# A minibinder for a phosphotransferase IIB subunit

The surface covered by this binder is one helix of the target and the loops beside it, where valine, isoleucine and methionine side chains lie among polar and charged groups. The target is the lactose/cellobiose-specific IIB subunit of a Thermoanaerobacteraceae phosphotransferase system.

Target sequence: MKIVTICGMGVGTSVIAKMNVENLLKKLNLDGDVQSCDLGSVTSTNADIYVTTKEIYETLPDSIKSKTIQISNFVVMKEVEEALIPVLKK

Starting binder, with 66 residues and three helices: SKSSSDEREEMKNWLEQILDYLEREGLDDPRTRQFKNAIRDILDKFDSDDGDDIDADDVIDFLRRF

Backbone model:
Amino acid sequence: MKIVTICGMGVGTSVIAKMNVENLLKKLNLDGDVQSCDLGSVTSTNADIYVTTKEIYETLPDSIKSKTIQISNFVVMKEVEEALIPVLKK
Amino acid sequence: SKSSSDEREEMKNWLEQILDYLEREGLDDPRTRQFKNAIRDILDKFDSDDGDDIDADDVIDFLRRF
């Protein structure tokens, strides 16, 4: 399983977002690869799930939007868990 | 008020996890060093009597500057 976090701002938020998703996979005992990308690179990636914020989500191509989970603030672990657990534990 | 001390401890642990993650990733560019230093400064406040005034939203807003 491959998850891509789409970040448009700052090194800190990009790293925190990736860390939060990796930690969630470990907590759920799931195998997965987490990568971050900026908005300009997203069409060059191939992921099972994309994770991003509302502002970035609205700029994405429709093909990527269909695979994208929108989180208000993905640096907050509780919000990451609430958004992704239902998708990951299907 | 039952959860305020638990919330501060969770925030402190979270900040420590970020620091550990950054060290493991081997990131050492100047911006990342500034980010790590900012986290250390926040953690120093948790060790002082001023720790009660630390709000989670303020910490998140501060970290977004990096």

None of these binders was made or assayed; all structures and outcomes were computed. Each trial made replacements in the working design, the best so far, and was judged against it.

## Trial 1: W14Y, T32I, Q34R

With W14Y, T32I and Q34R, the binder was predicted to bind more strongly, and it became the working design. On helix 1, W14 had only grazed the surface, whereas Y14 hydrogen-bonded to target N20 and the backbone of target V75. On helix 2, the more hydrophobic I32 turned a faint contact with target V11 into packing, while position 34 stayed unengaged. Binder L63 also settled against target I16. Any of these gains could have contributed.

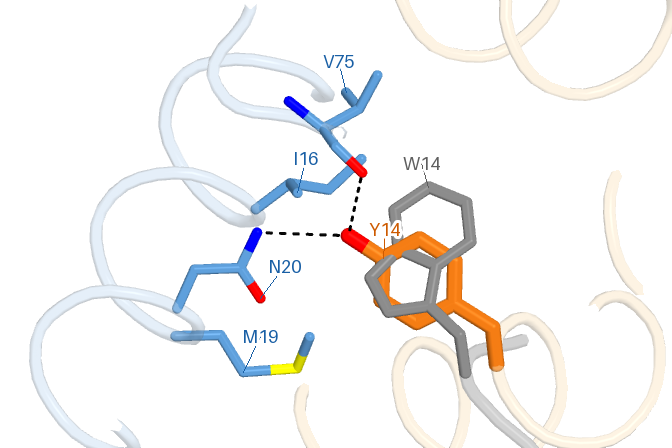
W14Y with target I16, M19, N20 and V75: old side chain gray, new one orange, target residues blue. Throughout, dashed lines are the polar contacts of just the one model drawn; the text follows the consensus of the predictions, so the two can differ.

## Trial 2: I60A, L63M

Predicted binding worsened with I60A and L63M, and both were dropped. On helix 3, I60 had rested on target V75, and L63 on target I16 and V75. The variant could not be placed reliably, so lost hydrophobic packing is only a guess.

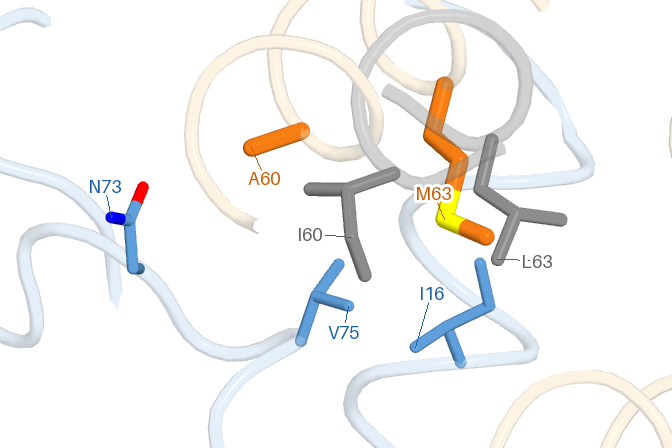
L63M and I60A with target I16, N73 and V75.

## Trial 3: R31W, F66M

R31W and F66M were neutral for predicted binding and were not kept. W31 retained arginine's contact with target V11 and added target G12. M66 preserved the backbone hydrogen bonds to both, which evidently needed no aromatic ring.

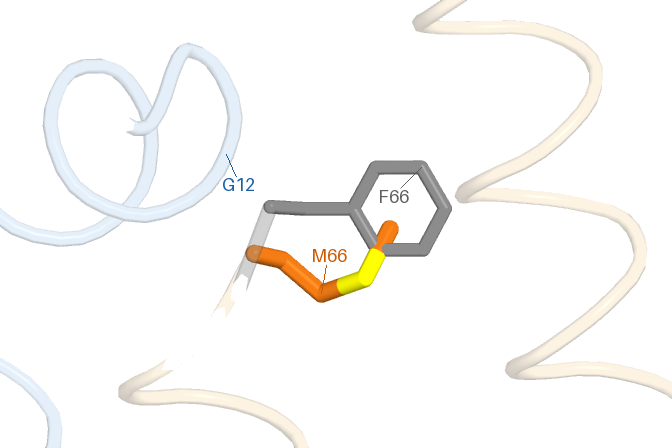
F66M with target G12.

## Trial 4: R64A, F66Q

The R64A, F66Q variant won on predicted affinity and was carried forward. A64 gave up arginine's packing against target N73 and V75 but kept its backbone bond to target T13. Q66 retained the terminal backbone bonds, added one to target T13 and packed against target G12. A snugger binder tail may have outweighed the loss.

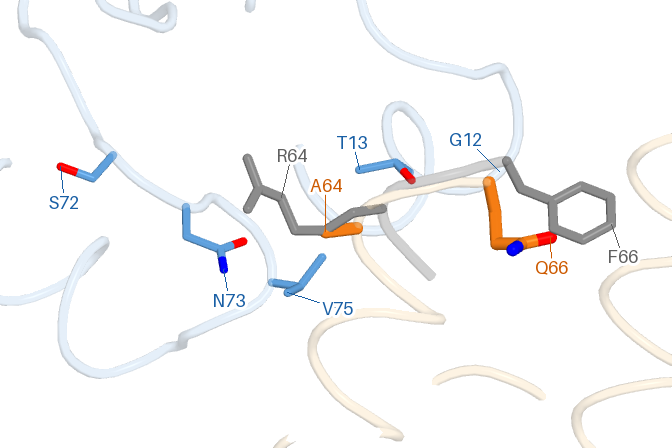
F66Q and R64A with target G12, T13, N73 and V75.

## Trial 5: D6E, Y21H, D29G, D61N

With D6E, Y21H, D29G and D61N, the modelled binder bound about as strongly as the working design, which stayed. H21 kept only target M19 among tyrosine's partners, losing target V15 and E22; the other new residues made no lasting contact. Binder E25 lost its salt bridge to target K18, but new packing by binder Y14 and A64 perhaps compensated.

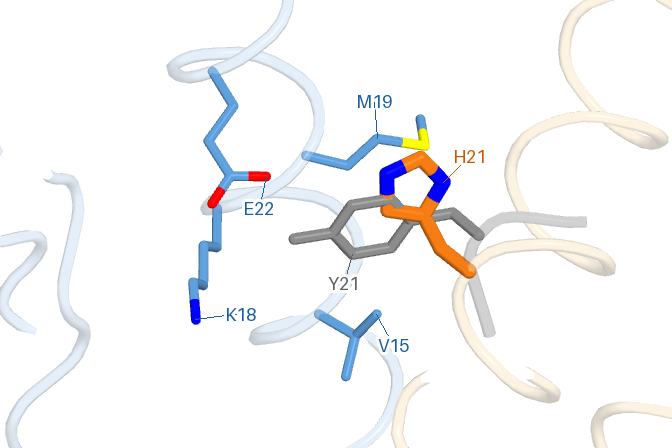
Y21H with target V15, K18, M19 and E22.

## Trial 6: K2P, D47N

Computed binding improved with K2P and D47N, and both were kept. Neither position engaged the target before or after, so contacts do not explain the gain.

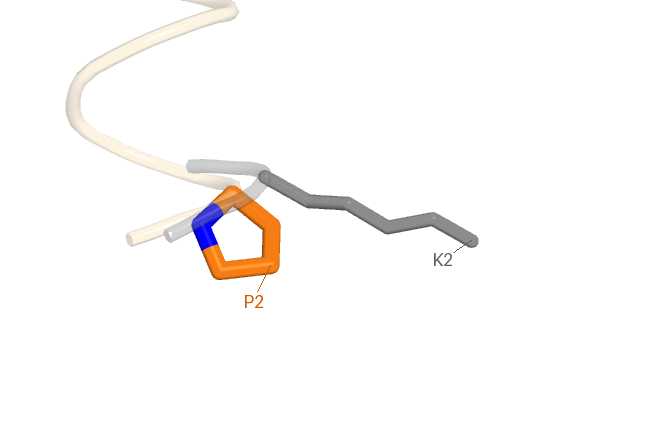
K2P, with no target residue nearby.

## Trial 7: D20A, D50A

For predicted binding, D20A and D50A made no real difference, and neither was adopted. Both removed negative charges that had no steady partner on the target.

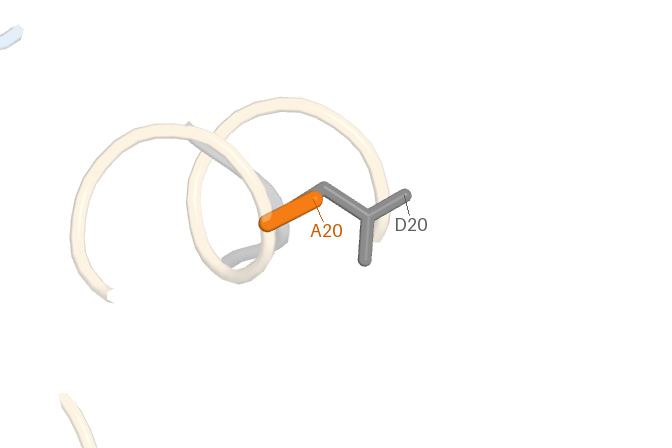
D20A, with no target residue in range.

## Trial 8: I18M, A64F

The I18M, A64F variant lost heavily on predicted affinity and was discarded. Binder I18 had spanned target I16 and M19; methionine reached only the former. F64 packed against target T53 and N73, but binder positions 64 and 66 lost their backbone bonds to target T13. The bulky ring may have displaced the tail.

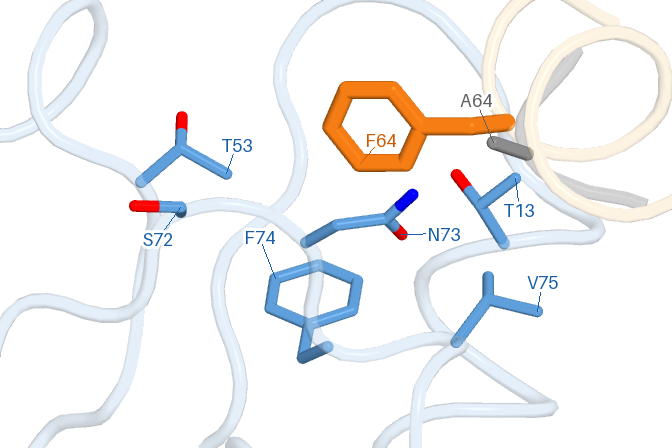
A64F with target T13, T53, N73 and V75.

## Trial 9: I18V, F35M, L63H, R65K

With I18V, F35M, L63H and R65K, the binder was predicted to bind far more weakly and was set aside. Binder I18, F35 and L63 had converged on target I16, while R65 only brushed target T13. No trustworthy pose emerged, but smaller or more polar side chains plausibly disrupted that hydrophobic cluster.

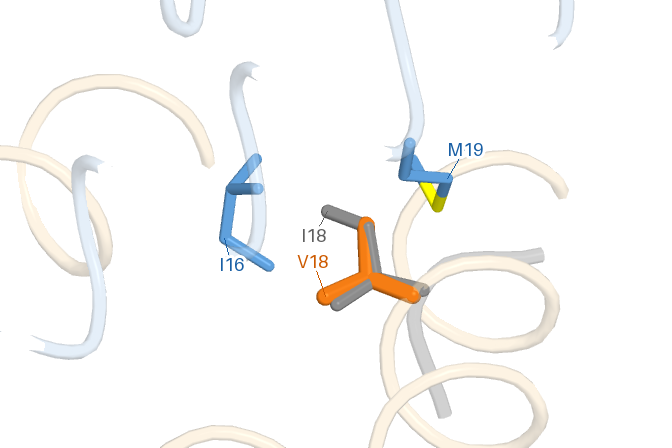
I18V with target I16 and M19.

## Trial 10: R31L, Q66L

Modelled binding worsened sharply with R31L and Q66L, so neither was kept. L31 scarcely reached target V11, where the longer arginine had packed. L66 lost the backbone bonds to target V11, G12 and T13. Phenylalanine and methionine had both supported backbone bonding here, so hydrophobicity alone seems an unlikely cause.

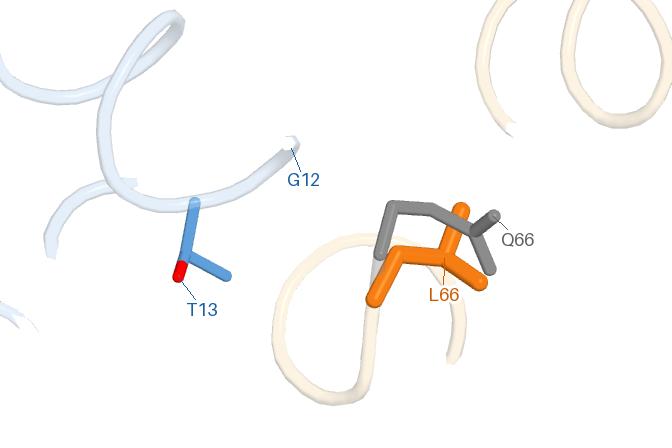
Q66L with target G12 and T13.

## Trial 11: Y14F, F62I

Together, Y14F and F62I were highly detrimental to predicted binding and were rejected. Lacking the hydroxyl, F14 still lay against target V75 but lost tyrosine's hydrogen bonds. The salt bridge to target K18 also disappeared, as did bonds from binder L63 and A64 to target T13. Position 62 had no steady target contact, but may have affected the binder's own packing.

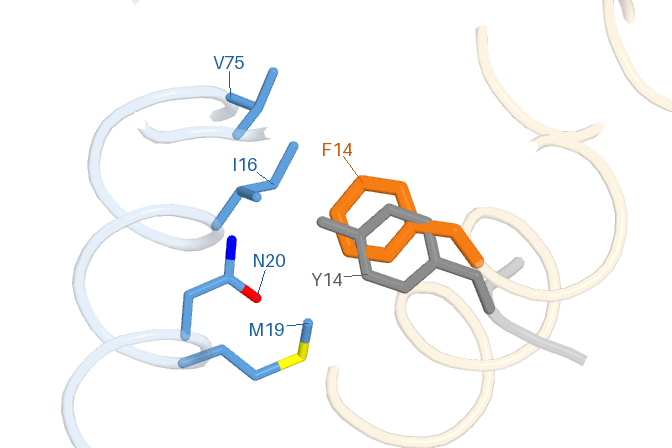
Y14F with target I16, M19, N20 and V75.

## Trial 12: Y14W, Y21K

Against the working design, the Y14W, Y21K variant fell far behind on computed affinity and was dropped. W14 touched target V75 without tyrosine's hydrogen bonds. K21 kept the packing against target V15 and M19 and formed a salt bridge with target E22, but sat near target K18, whose positive charge may have offset that attraction.

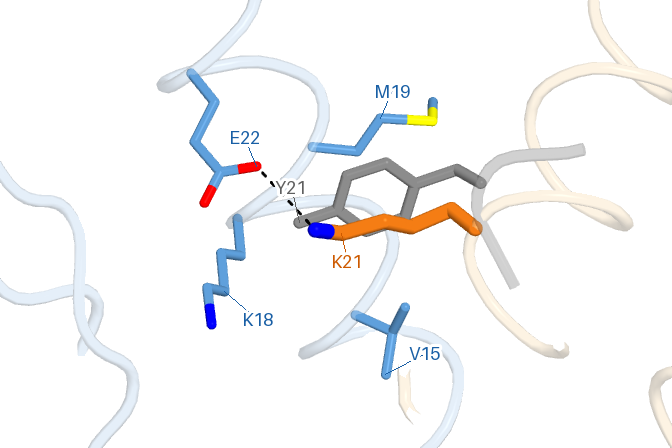
Y21K with target V15, K18, M19 and E22.

## Trial 13: Y21V, L27F, L63M

The binder with Y21V, L27F and L63M was predicted to bind more weakly and went no further. The short V21 lost tyrosine's contacts with target E22, F27 packed more closely on target V15, and M63 kept leucine's partners. Binder E25 also lost its salt bridge, and binder I60 its hold on target V75, leaving several possible causes.

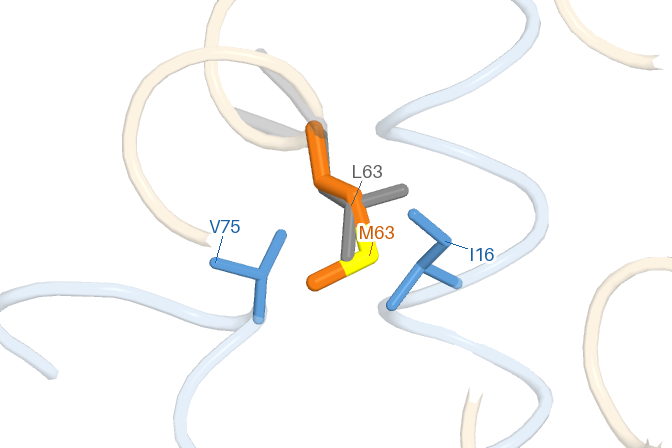
L63M with target I16 and V75.

## Trial 14: Y14F, Q17N, N47D, A64R

Predicted binding deteriorated greatly with Y14F, Q17N, N47D and A64R, and none was retained. F14 again lacked tyrosine's hydrogen bonds, the shorter N17 withdrew from target M19, and position 47 remained unengaged. R64 regained target N73 and V75 while binder Q66 loosened from target G12 and T13, largely reversing trial 4.

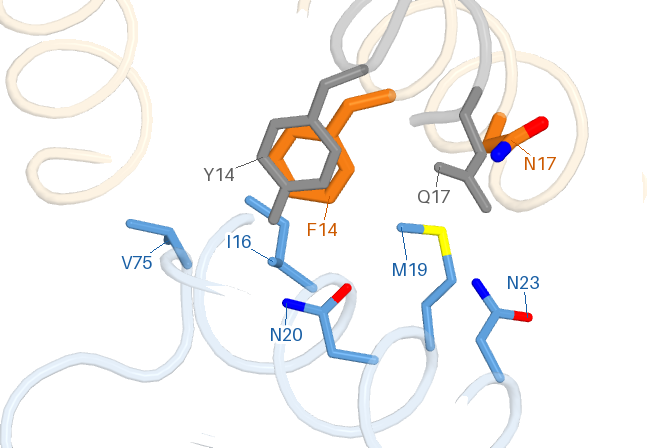
Y14F and Q17N with target M19, N20, N23 and V75.

## Trial 15: L22I, D53E, I54V, D58A

L22I, D53E, I54V and D58A jointly benefited predicted binding and entered the working design. I22 packed against target V15 as leucine had; the other three had no steady contact. Binder Y14 gained packing on target M19 and binder Y21 a hydrogen bond to target K18, although binder Q66 lost its bond to target T13 and binder E25 neared the like-charged target E22. Helix 1 may have settled into a better fit.

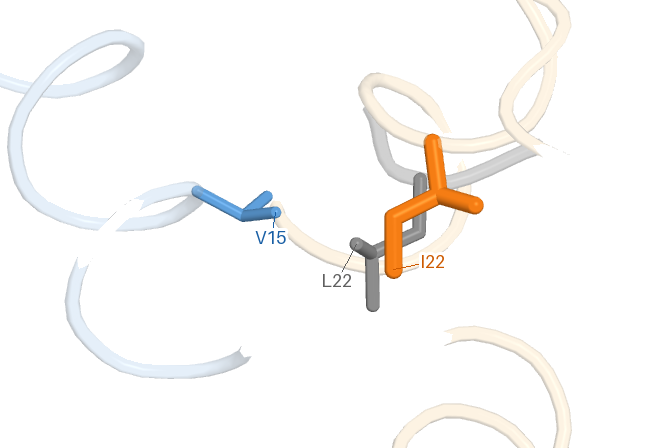
L22I with target V15.

## Trial 16: Y14I, E25Q

The Y14I, E25Q variant lost on modelled affinity and was not adopted. I14 made none of tyrosine's contacts with target M19, N20 and V75, and uncharged Q25 could not maintain the salt bridge to target K18. Either loss might explain the decline.

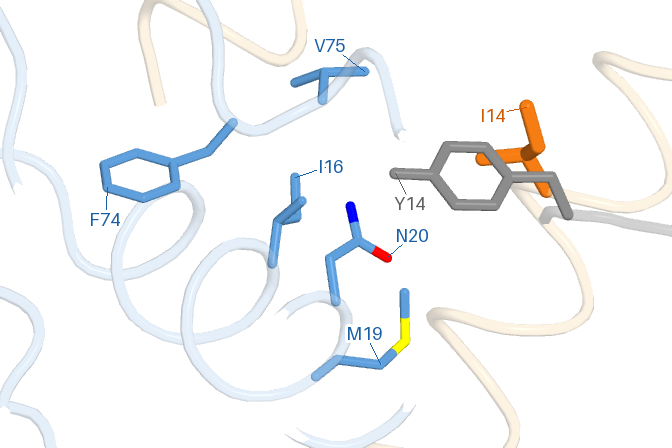
Y14I with target I16, M19, N20 and V75.

## Trial 17: E25P, L63E

With E25P and L63E, the binder was predicted to bind much more weakly, so the working design stood. P25 lost the salt bridge to target K18, and proline can distort a helix. E63 abandoned target T13, I16 and V75, probably because a charge suits that largely hydrophobic patch poorly. New backbone bonds from binder A64 to target G12 and T13 suggested a shifted pose.

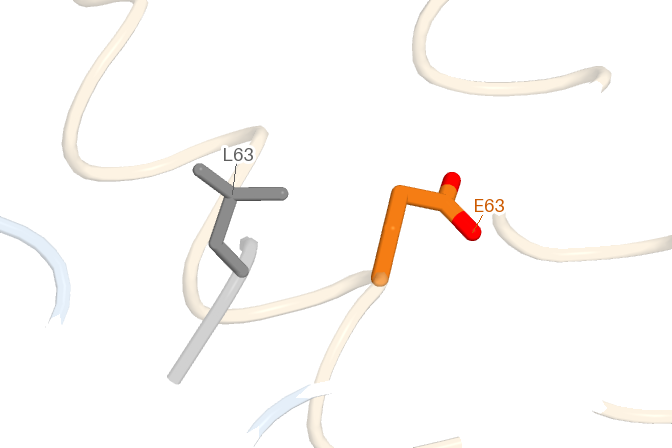
L63E, with the old binder laid onto the new pose and no target residue close enough to draw.

## The final design

The best design came from trial 15 and was predicted to bind far better than the start. It combined the replacements from trials 1, 4, 6 and 15.

Final sequence: SPSSSDEREEMKNYLEQILDYIEREGLDDPRIRRFKNAIRDILDKFNSDDGDEVDADAVIDFLARQ

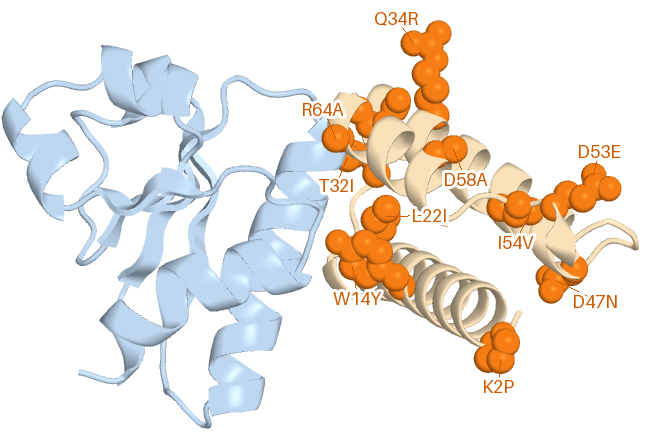
The final complex, with the target pale blue, the binder pale orange and side chains that differ from the start as orange spheres.

## What this target wants

The predictions favor a hydrophobic center: binder I18, F35 and L63 around target I16, binder I60 and L63 on target V75, binder I22 and L27 on target V15, and binder I32 with the long R31 side chain on target V11.

Around it, they favor well-placed polar groups. At binder position 14, only tyrosine bonded to target N20 and V75, and every variant that replaced it fared worse, though always alongside other replacements. Binder Y21 combined packing with bonds to target K18 and E22, although histidine was tolerated in one combination, and acidic binder E25 paired with target K18. At the binder's tail, the small A64 together with Q66 suited backbone bonding to the start of the target helix.

The predictions argue against charge or polarity in the hydrophobic center, lysine beside target K18, proline at binder position 25 and bulk at binder position 64. Each caution is inferred from replacements made in groups.